The target was an ArsC family transcriptional regulator from Robiginitomaculaceae, or possibly one domain of it, and the binder was a nanobody (VHH).

Target sequence: MQFYGLKTCDTCRKAQKELRGAGREFAVIDVRADGVSTEKLQIWAGKTGWNTLLNTRSTSWRNLDATDKDQMDEARAIKLMTKNPTLIKRPVIELGAVLLVGWNPQTKQALGL

Starting nanobody sequence: QVQLQESGGGSVQAGGSLKLSCAASGRTISDYAIGWFRQAPGQDREFVATIDSYGLTDYADSVKGRFTISRDNAKNTGYLQMNSLKPEDTAVYYCAAGRGDDYILEGAYKYWGQGTQVTVSS

The predicted pose of the binder on its target:
Amino acid sequence: MQFYGLKTCDTCRKAQKELRGAGREFAVIDVRADGVSTEKLQIWAGKTGWNTLLNTRSTSWRNLDATDKDQMDEARAIKLMTKNPTLIKRPVIELGAVLLVGWNPQTKQALGL
Amino acid sequence: QVQLQESGGGSVQAGGSLKLSCAASGRTISDYAIGWFRQAPGQDREFVATIDSYGLTDYADSVKGRFTISRDNAKNTGYLQMNSLKPEDTAVYYCAAGRGDDYILEGAYKYWGQGTQVTVSS
Repeated sequence: MQFYGLKTCDTCRKAQKELRGAGREFAVIDVRADGVSTEKLQIWAGKTGWNTLLNTRSTSWRNLDATDKDQMDEARAIKLMTKNPTLIKRPVIELGAVLLVGWNPQTKQALGL
Repeated sequence: QVQLQESGGGSVQAGGSLKLSCAASGRTISDYAIGWFRQAPGQDREFVATIDSYGLTDYADSVKGRFTISRDNAKNTGYLQMNSLKPEDTAVYYCAAGRGDDYILEGAYKYWGQGTQVTVSS
């Protein structure tokens, strides 16, 4: 199980604590320190939609210039998230072929929590 | 509803040490991250250190190995131990508290202190 998160994100710390408390083992990938490739983001967007991945409620989104946010589409979203990984919703969990986005009841149910 | 007050600033010679305190009042901040930021004259405010409610810490590269952030939830207080101080550490230091999605960014913090001056002379 691969856990894509951010060390300095409150939700990611909560999720990791809950997963470890349930005895789950996982690798942690920090999206800022390790990056997320364009190819990986293209695969994720194909599974969930780019709208699902792009976190327009994030601090990083609020910090962007208005011109960077205009006329958003899949290609622009993937380019932004490649250059600014903190725009990716967190956590993203790869469980085999299954992709889970965010720390919500649906993600927890899929993990058996 | 939360007020933050920094203390412990002052003047020291290069190589010296200072310990800053951030006392919170109005509400307990044990569930909040505590951050330290600094602003030198004519510069943007920059990230220094953060400690989350679980005790996880992170530091700006420029202070890593020299500065240590800590917290005492019983006293509702955060601390920044600053060792091996350099003239380039001269700035007003701000304490911040909040819950957010990226604690190296100012926008993750709701509450801010007034700042305390730190001056490091050669």

The site on the target combined loop residues, including L6, K7, T8, S58 and R90, with helical ones, including D10, R13, K14, K17, R32 and T59. It was rich in positive charge, with D10 as an acidic exception. The starting nanobody faced K7, R13 and K17 with its CDR2 loop, while CDR3 ran alongside T8 and D10 and reached R32, T59 and R90. Positions are numbered sequentially along each chain, without an antibody numbering scheme.

All structures and effects on binding described here were computed, and none was measured. Each round made one change to the best design so far and was judged against that design.

## Round 1: position 104

Changing I to L at position 104, in CDR3, raised the predicted affinity. The isoleucine had rested against the target's R32, and the leucine lay against both R32 and T8. Leucine branches farther from the backbone, which may have let it cover more of this surface. The binder's D101 lost its packing with S58, and its Y103 with D10, but the change was carried forward.

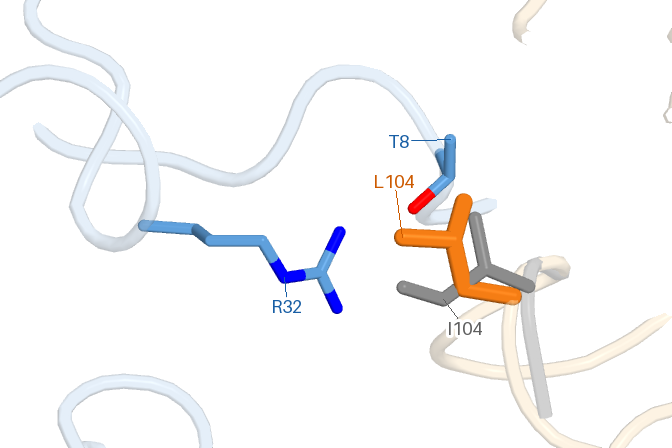
I to L at position 104 beside the target's T8 and R32, with the old side chain in gray, the new one in orange and target residues in blue. Dashes in these pictures mark polar contacts in a single prediction; the text counts only contacts that most of the models share.

## Round 2: position 32

With Y to L at position 32, in CDR1, the design was expected to be a stronger binder. Neither side chain made steady contact with the target, yet the two CDR3 residues that had lost packing in round 1 regained it. The effect was presumably indirect, perhaps through the way CDR3 settled against the rest of the nanobody. The leucine was kept.

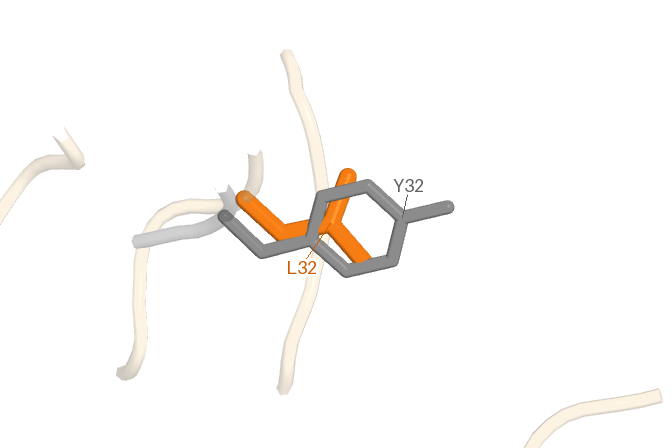
Y to L at position 32, with no target residue near enough to be drawn.

## Round 3: position 58

The change of D to Y at position 58, in CDR2, was expected to hurt. The aspartate had lain against the target's K7 and T8 and formed a salt bridge with K7. Tyrosine touched only T8, and the binder's L56 also came away from K7. The bulky ring seems to have disturbed the fit around that lysine, and D58 stayed.

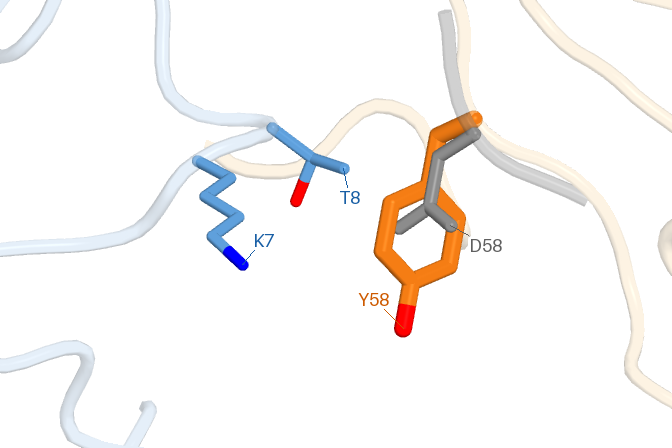
D to Y at position 58, with the target's K7 and T8.

## Round 4: position 56

Predicted affinity was much lower after L to D at position 56, in CDR2. Leucine had nestled against the target's K7 and R13. Aspartate gave this up for a salt bridge with K17 and a backbone hydrogen bond to R13, while the binder's D52 took the place of Y54 in packing against R13. Lysine and arginine have long hydrocarbon stems beneath their charges, and covering those stems was probably worth more here than a new ion pair. L56 was retained.

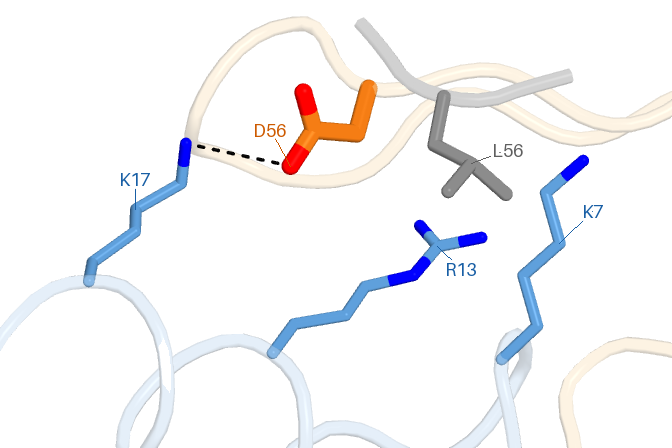
L to D at position 56, with the target's K7, R13 and K17.

## Round 5: position 102

Changing D to E at position 102, in CDR3, gave what was expected to be a far weaker binder. The aspartate had sat against the target's L6, hydrogen-bonded to T8 and paired with R32. With glutamate, the complex could not be modelled reliably, so its contacts were unknown. Since the charge was the same, the extra methylene probably spoiled a close fit. The change was dropped.

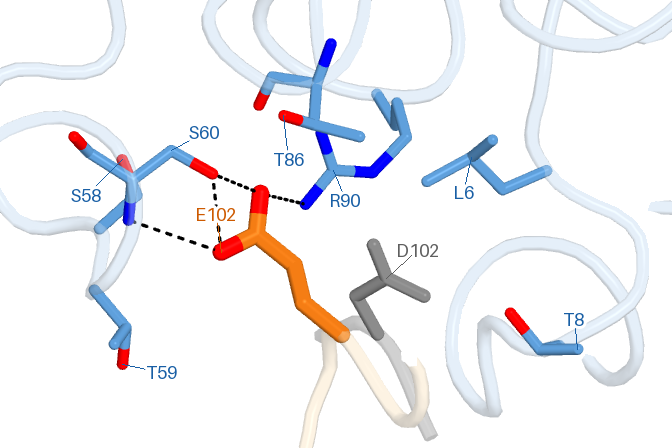
D to E at position 102, with target residues including L6, T8, T86 and R90.

## Round 6: position 102

D to N at position 102 lowered the predicted affinity sharply and was discarded. Again, no dependable binding arrangement emerged. Asparagine is close to aspartate in size, but its neutral amide cannot form a salt bridge with the target's R32. Together with round 5, this suggested that the position needed both the negative charge and the short reach.

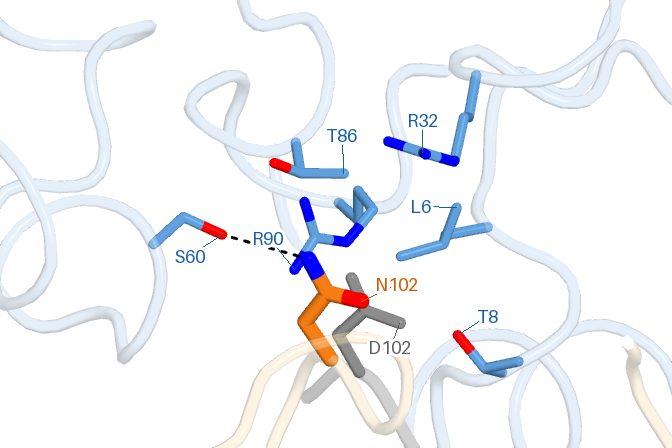
D to N at position 102, with target residues including L6, T8 and R32.

## Round 7: position 58

After D to I at position 58, predicted affinity was about the same. Isoleucine lost the salt bridge and the contact with the target's T8 but still leaned on K7, and the binder's Y54 gained contact with K14. Set beside the tyrosine of round 3, this implied that staying against K7 mattered more than pairing with its charge. The best design so far kept D58.

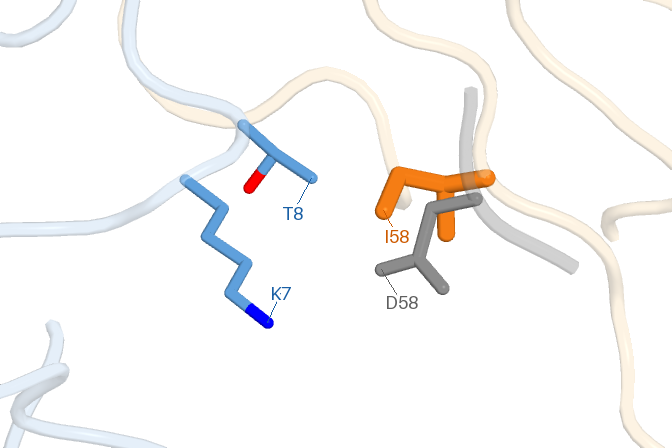
D to I at position 58, with the target's K7 and T8.

## Round 8: position 57

T to S at position 57, in CDR2, was expected to make little difference. Threonine had made a backbone hydrogen bond to the target's K7, whereas serine only grazed that residue. Neither the bond nor the threonine's methyl group appeared to contribute much. The serine was not adopted.

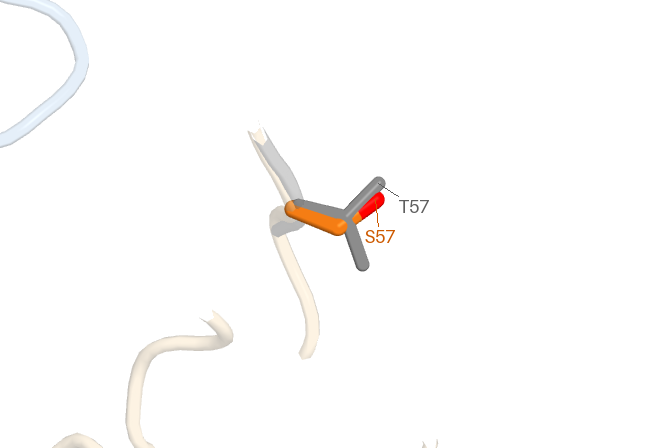
T to S at position 57, with no target residue within drawing range.

## Round 9: position 53

The design with S to D at position 53, in CDR2, was expected to be a weaker binder. Serine had only brushed the target's D10. Aspartate formed a salt bridge with R13 but put a negative charge beside D10, and the binder's R99 came near another like charge, the target's K14. The binder's D52 gained packing with R13, while its Y103 lost a hydrogen bond to D10 and its D58 lost packing with K7. Repulsion and these losses probably outweighed the gains, and the change was rejected.

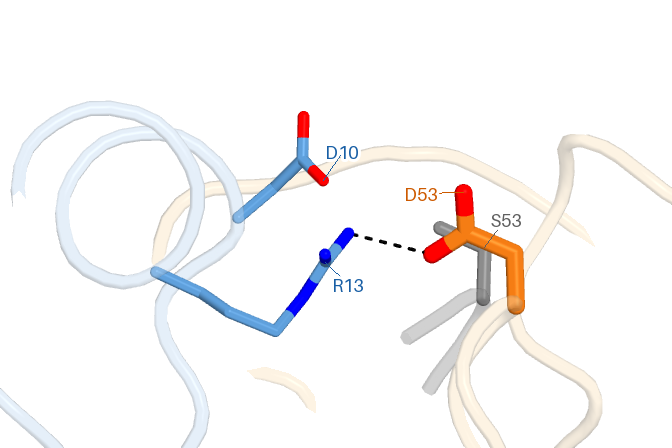
S to D at position 53, with the target's D10 and R13.

## Round 10: position 52

Changing D to E at position 52, in CDR2, was expected to hurt badly. Aspartate had formed a salt bridge with the target's R13, and the glutamate variant could not be placed on the target with confidence. As at position 102, a longer acid may not have fitted where the shorter one did. D52 remained.

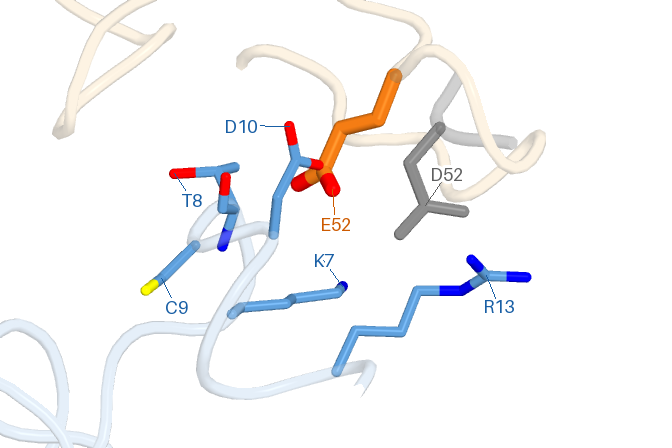
D to E at position 52, with target residues including K7, D10 and R13.

## Round 11: position 101

Predicted affinity fell steeply with D to F at position 101, in CDR3. The aspartate had lain against the target's S58, hydrogen-bonded to both the side chain and backbone of T59, and held R90 through a salt bridge and a backbone hydrogen bond. Phenylalanine has no charge or polar side-chain atoms to sustain such a network, which may explain why no trustworthy complex was found. The aspartate was kept.

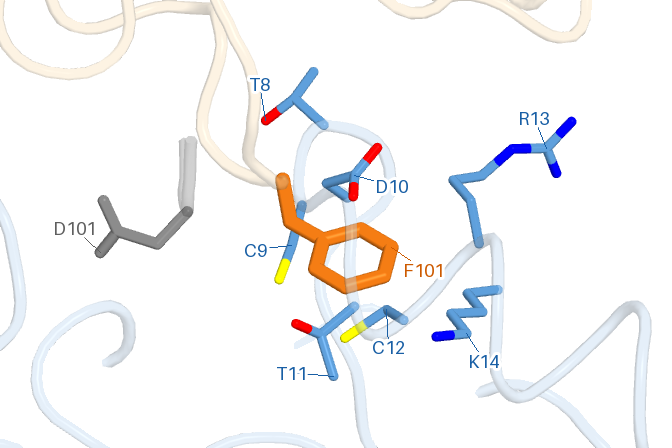
D to F at position 101, laid onto the earlier design's pose, with target residues including T8, D10 and R13.

## Round 12: position 102

D to W at position 102 produced what was expected to be a much weaker binder, with no reliable model of the complex. Tryptophan removed the charge that had paired with the target's R32 and brought a large ring to the space by L6 and T8. This agreed with the apparent need for a short acid, and D102 stayed.

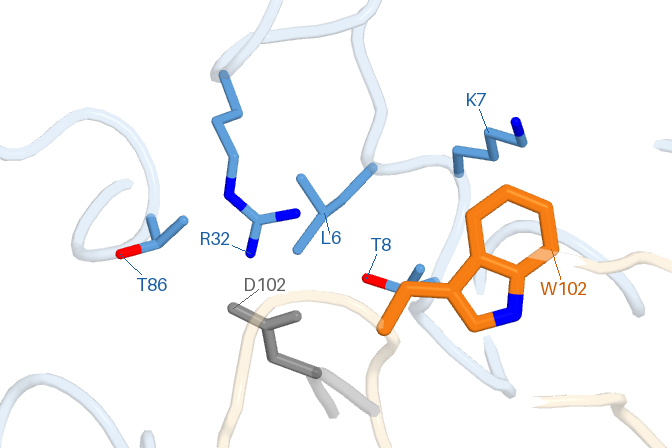
D to W at position 102, laid onto the earlier design's pose, with target residues including L6, T8 and R32.

## Round 13: position 53

With S to T at position 53, predicted affinity was lower. Serine's faint contact with the target's D10 disappeared, and threonine made no lasting contact of its own. So small a difference in contacts did not explain the result. The threonine was set aside.

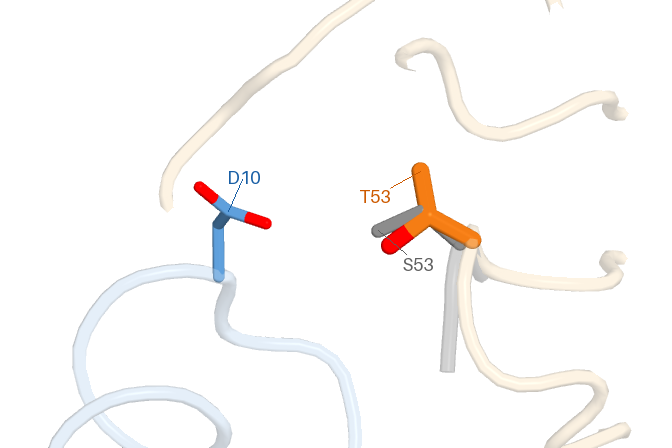
S to T at position 53, with the target's D10.

## Round 14: position 53

The change of S to R at position 53 was expected to help. Arginine turned a glancing contact with the target's D10 into a salt bridge, and the binder's neighboring Y54 gained packing with K14. Since aspartate and neutral threonine had both fared worse than serine, the benefit plausibly came from a long, positive side chain able to pair with D10. This became the best design so far.

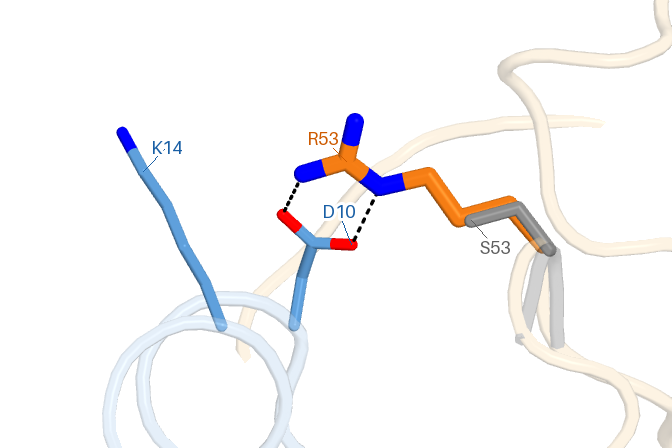
S to R at position 53, with the target's D10 and K14.

## Round 15: position 107

G to Y at position 107, in CDR3, made the predicted affinity far lower. Glycine had only skirted the target's T59 and R62, and the tyrosine variant's placement was too uncertain to interpret. The ring may have lacked room, or the loop may have needed a backbone shape that glycine adopts easily. G107 was retained.

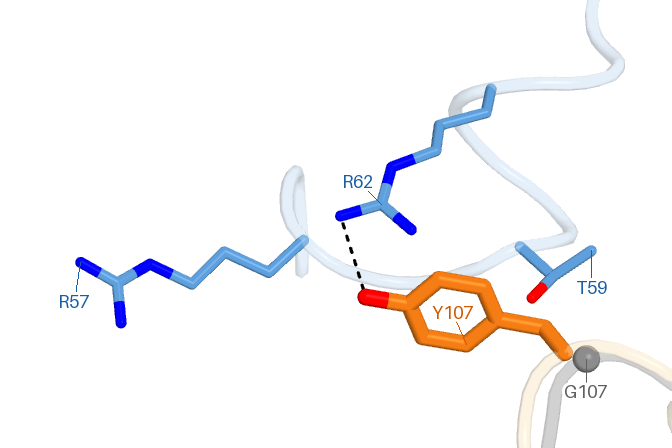
G to Y at position 107, with the target's R57, T59 and R62.

## Round 16: position 108

Changing A to P at position 108, in CDR3, was expected to hurt severely. Alanine had made only marginal contact with the target's T59, yet the proline variant gave no credible complex. Proline restricts the backbone and removes its amide hydrogen, so it may have distorted the loop that carried the binder's D101 and D102. The change was not kept.

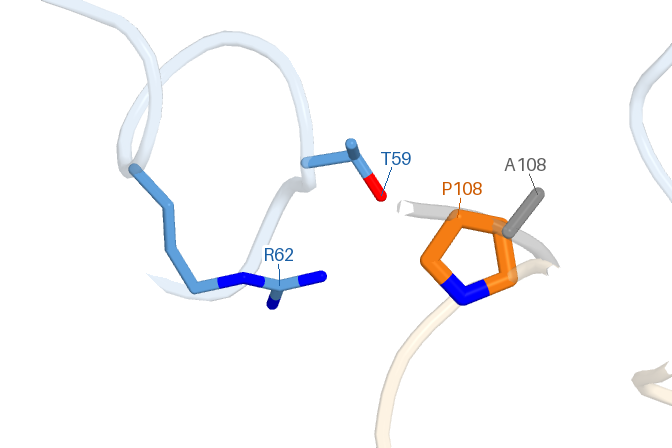
A to P at position 108, laid onto the earlier design's pose, with the target's T59 and R62.

## Round 17: position 57

T to N at position 57 left the predicted affinity essentially unchanged. In this design threonine only just reached the target's K7, and the same was true of asparagine. As in round 8, the position seemed tolerant of small polar side chains, and T57 stayed.

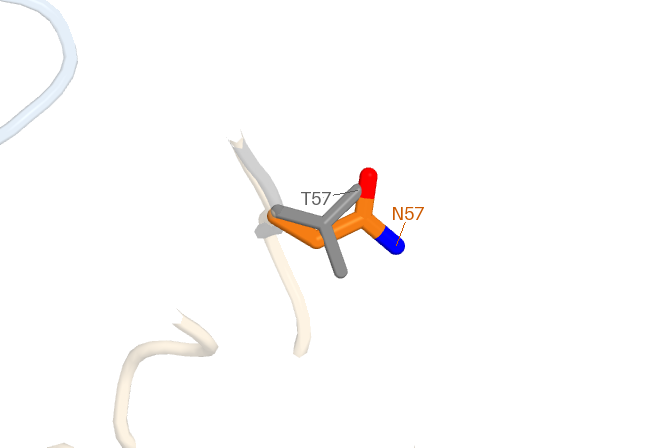
T to N at position 57, with no target residue close enough to be shown.

## The resulting design and its lessons

The best design overall came from round 14 and combined I to L at position 104, Y to L at position 32 and S to R at position 53. Its predicted affinity was far higher than that of the starting nanobody, and its interface was modelled with confidence.

Final nanobody sequence: QVQLQESGGGSVQAGGSLKLSCAASGRTISDLAIGWFRQAPGQDREFVATIDRYGLTDYADSVKGRFTISRDNAKNTGYLQMNSLKPEDTAVYYCAAGRGDDYLLEGAYKYWGQGTQVTVSS

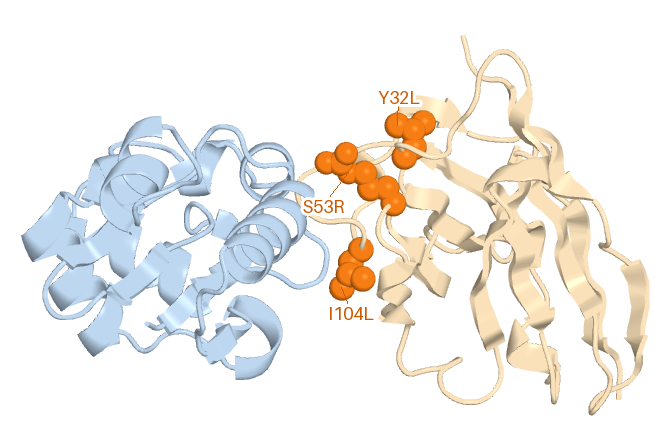
The whole final complex, with the target in pale blue, the binder in pale orange and the side chains that differ from the start as orange spheres.

The predictions favored charges placed precisely against this mostly basic site. The binder's D52 paired with the target's R13, D101 with R90 and D102 with R32, and no replacement tried for these aspartates was tolerated. The target's acidic D10 was best met by arginine at position 53. Alongside these pairs, the binder's G100 and Y103 made backbone-to-backbone hydrogen bonds with D10 and T8, though neither position was varied.

The predictions also favored nonpolar cover, with leucine at position 56 over the target's K7 and R13 and leucine at 104 against T8 and R32. Leucine was preferred to tyrosine at 32, away from the interface. Position 58 accepted aspartate or isoleucine, both of which stayed against K7, and position 57 accepted each small polar residue tried.

The changes to avoid, by these predictions, were lengthening the acids at 52 and 102, removing the charge at 101 or 102, placing an acid at 56, and using aspartate or threonine at 53. Tyrosine at 58 or 107 and proline at 108 were also disfavored, the last two even though the residues they replaced had hardly met the target.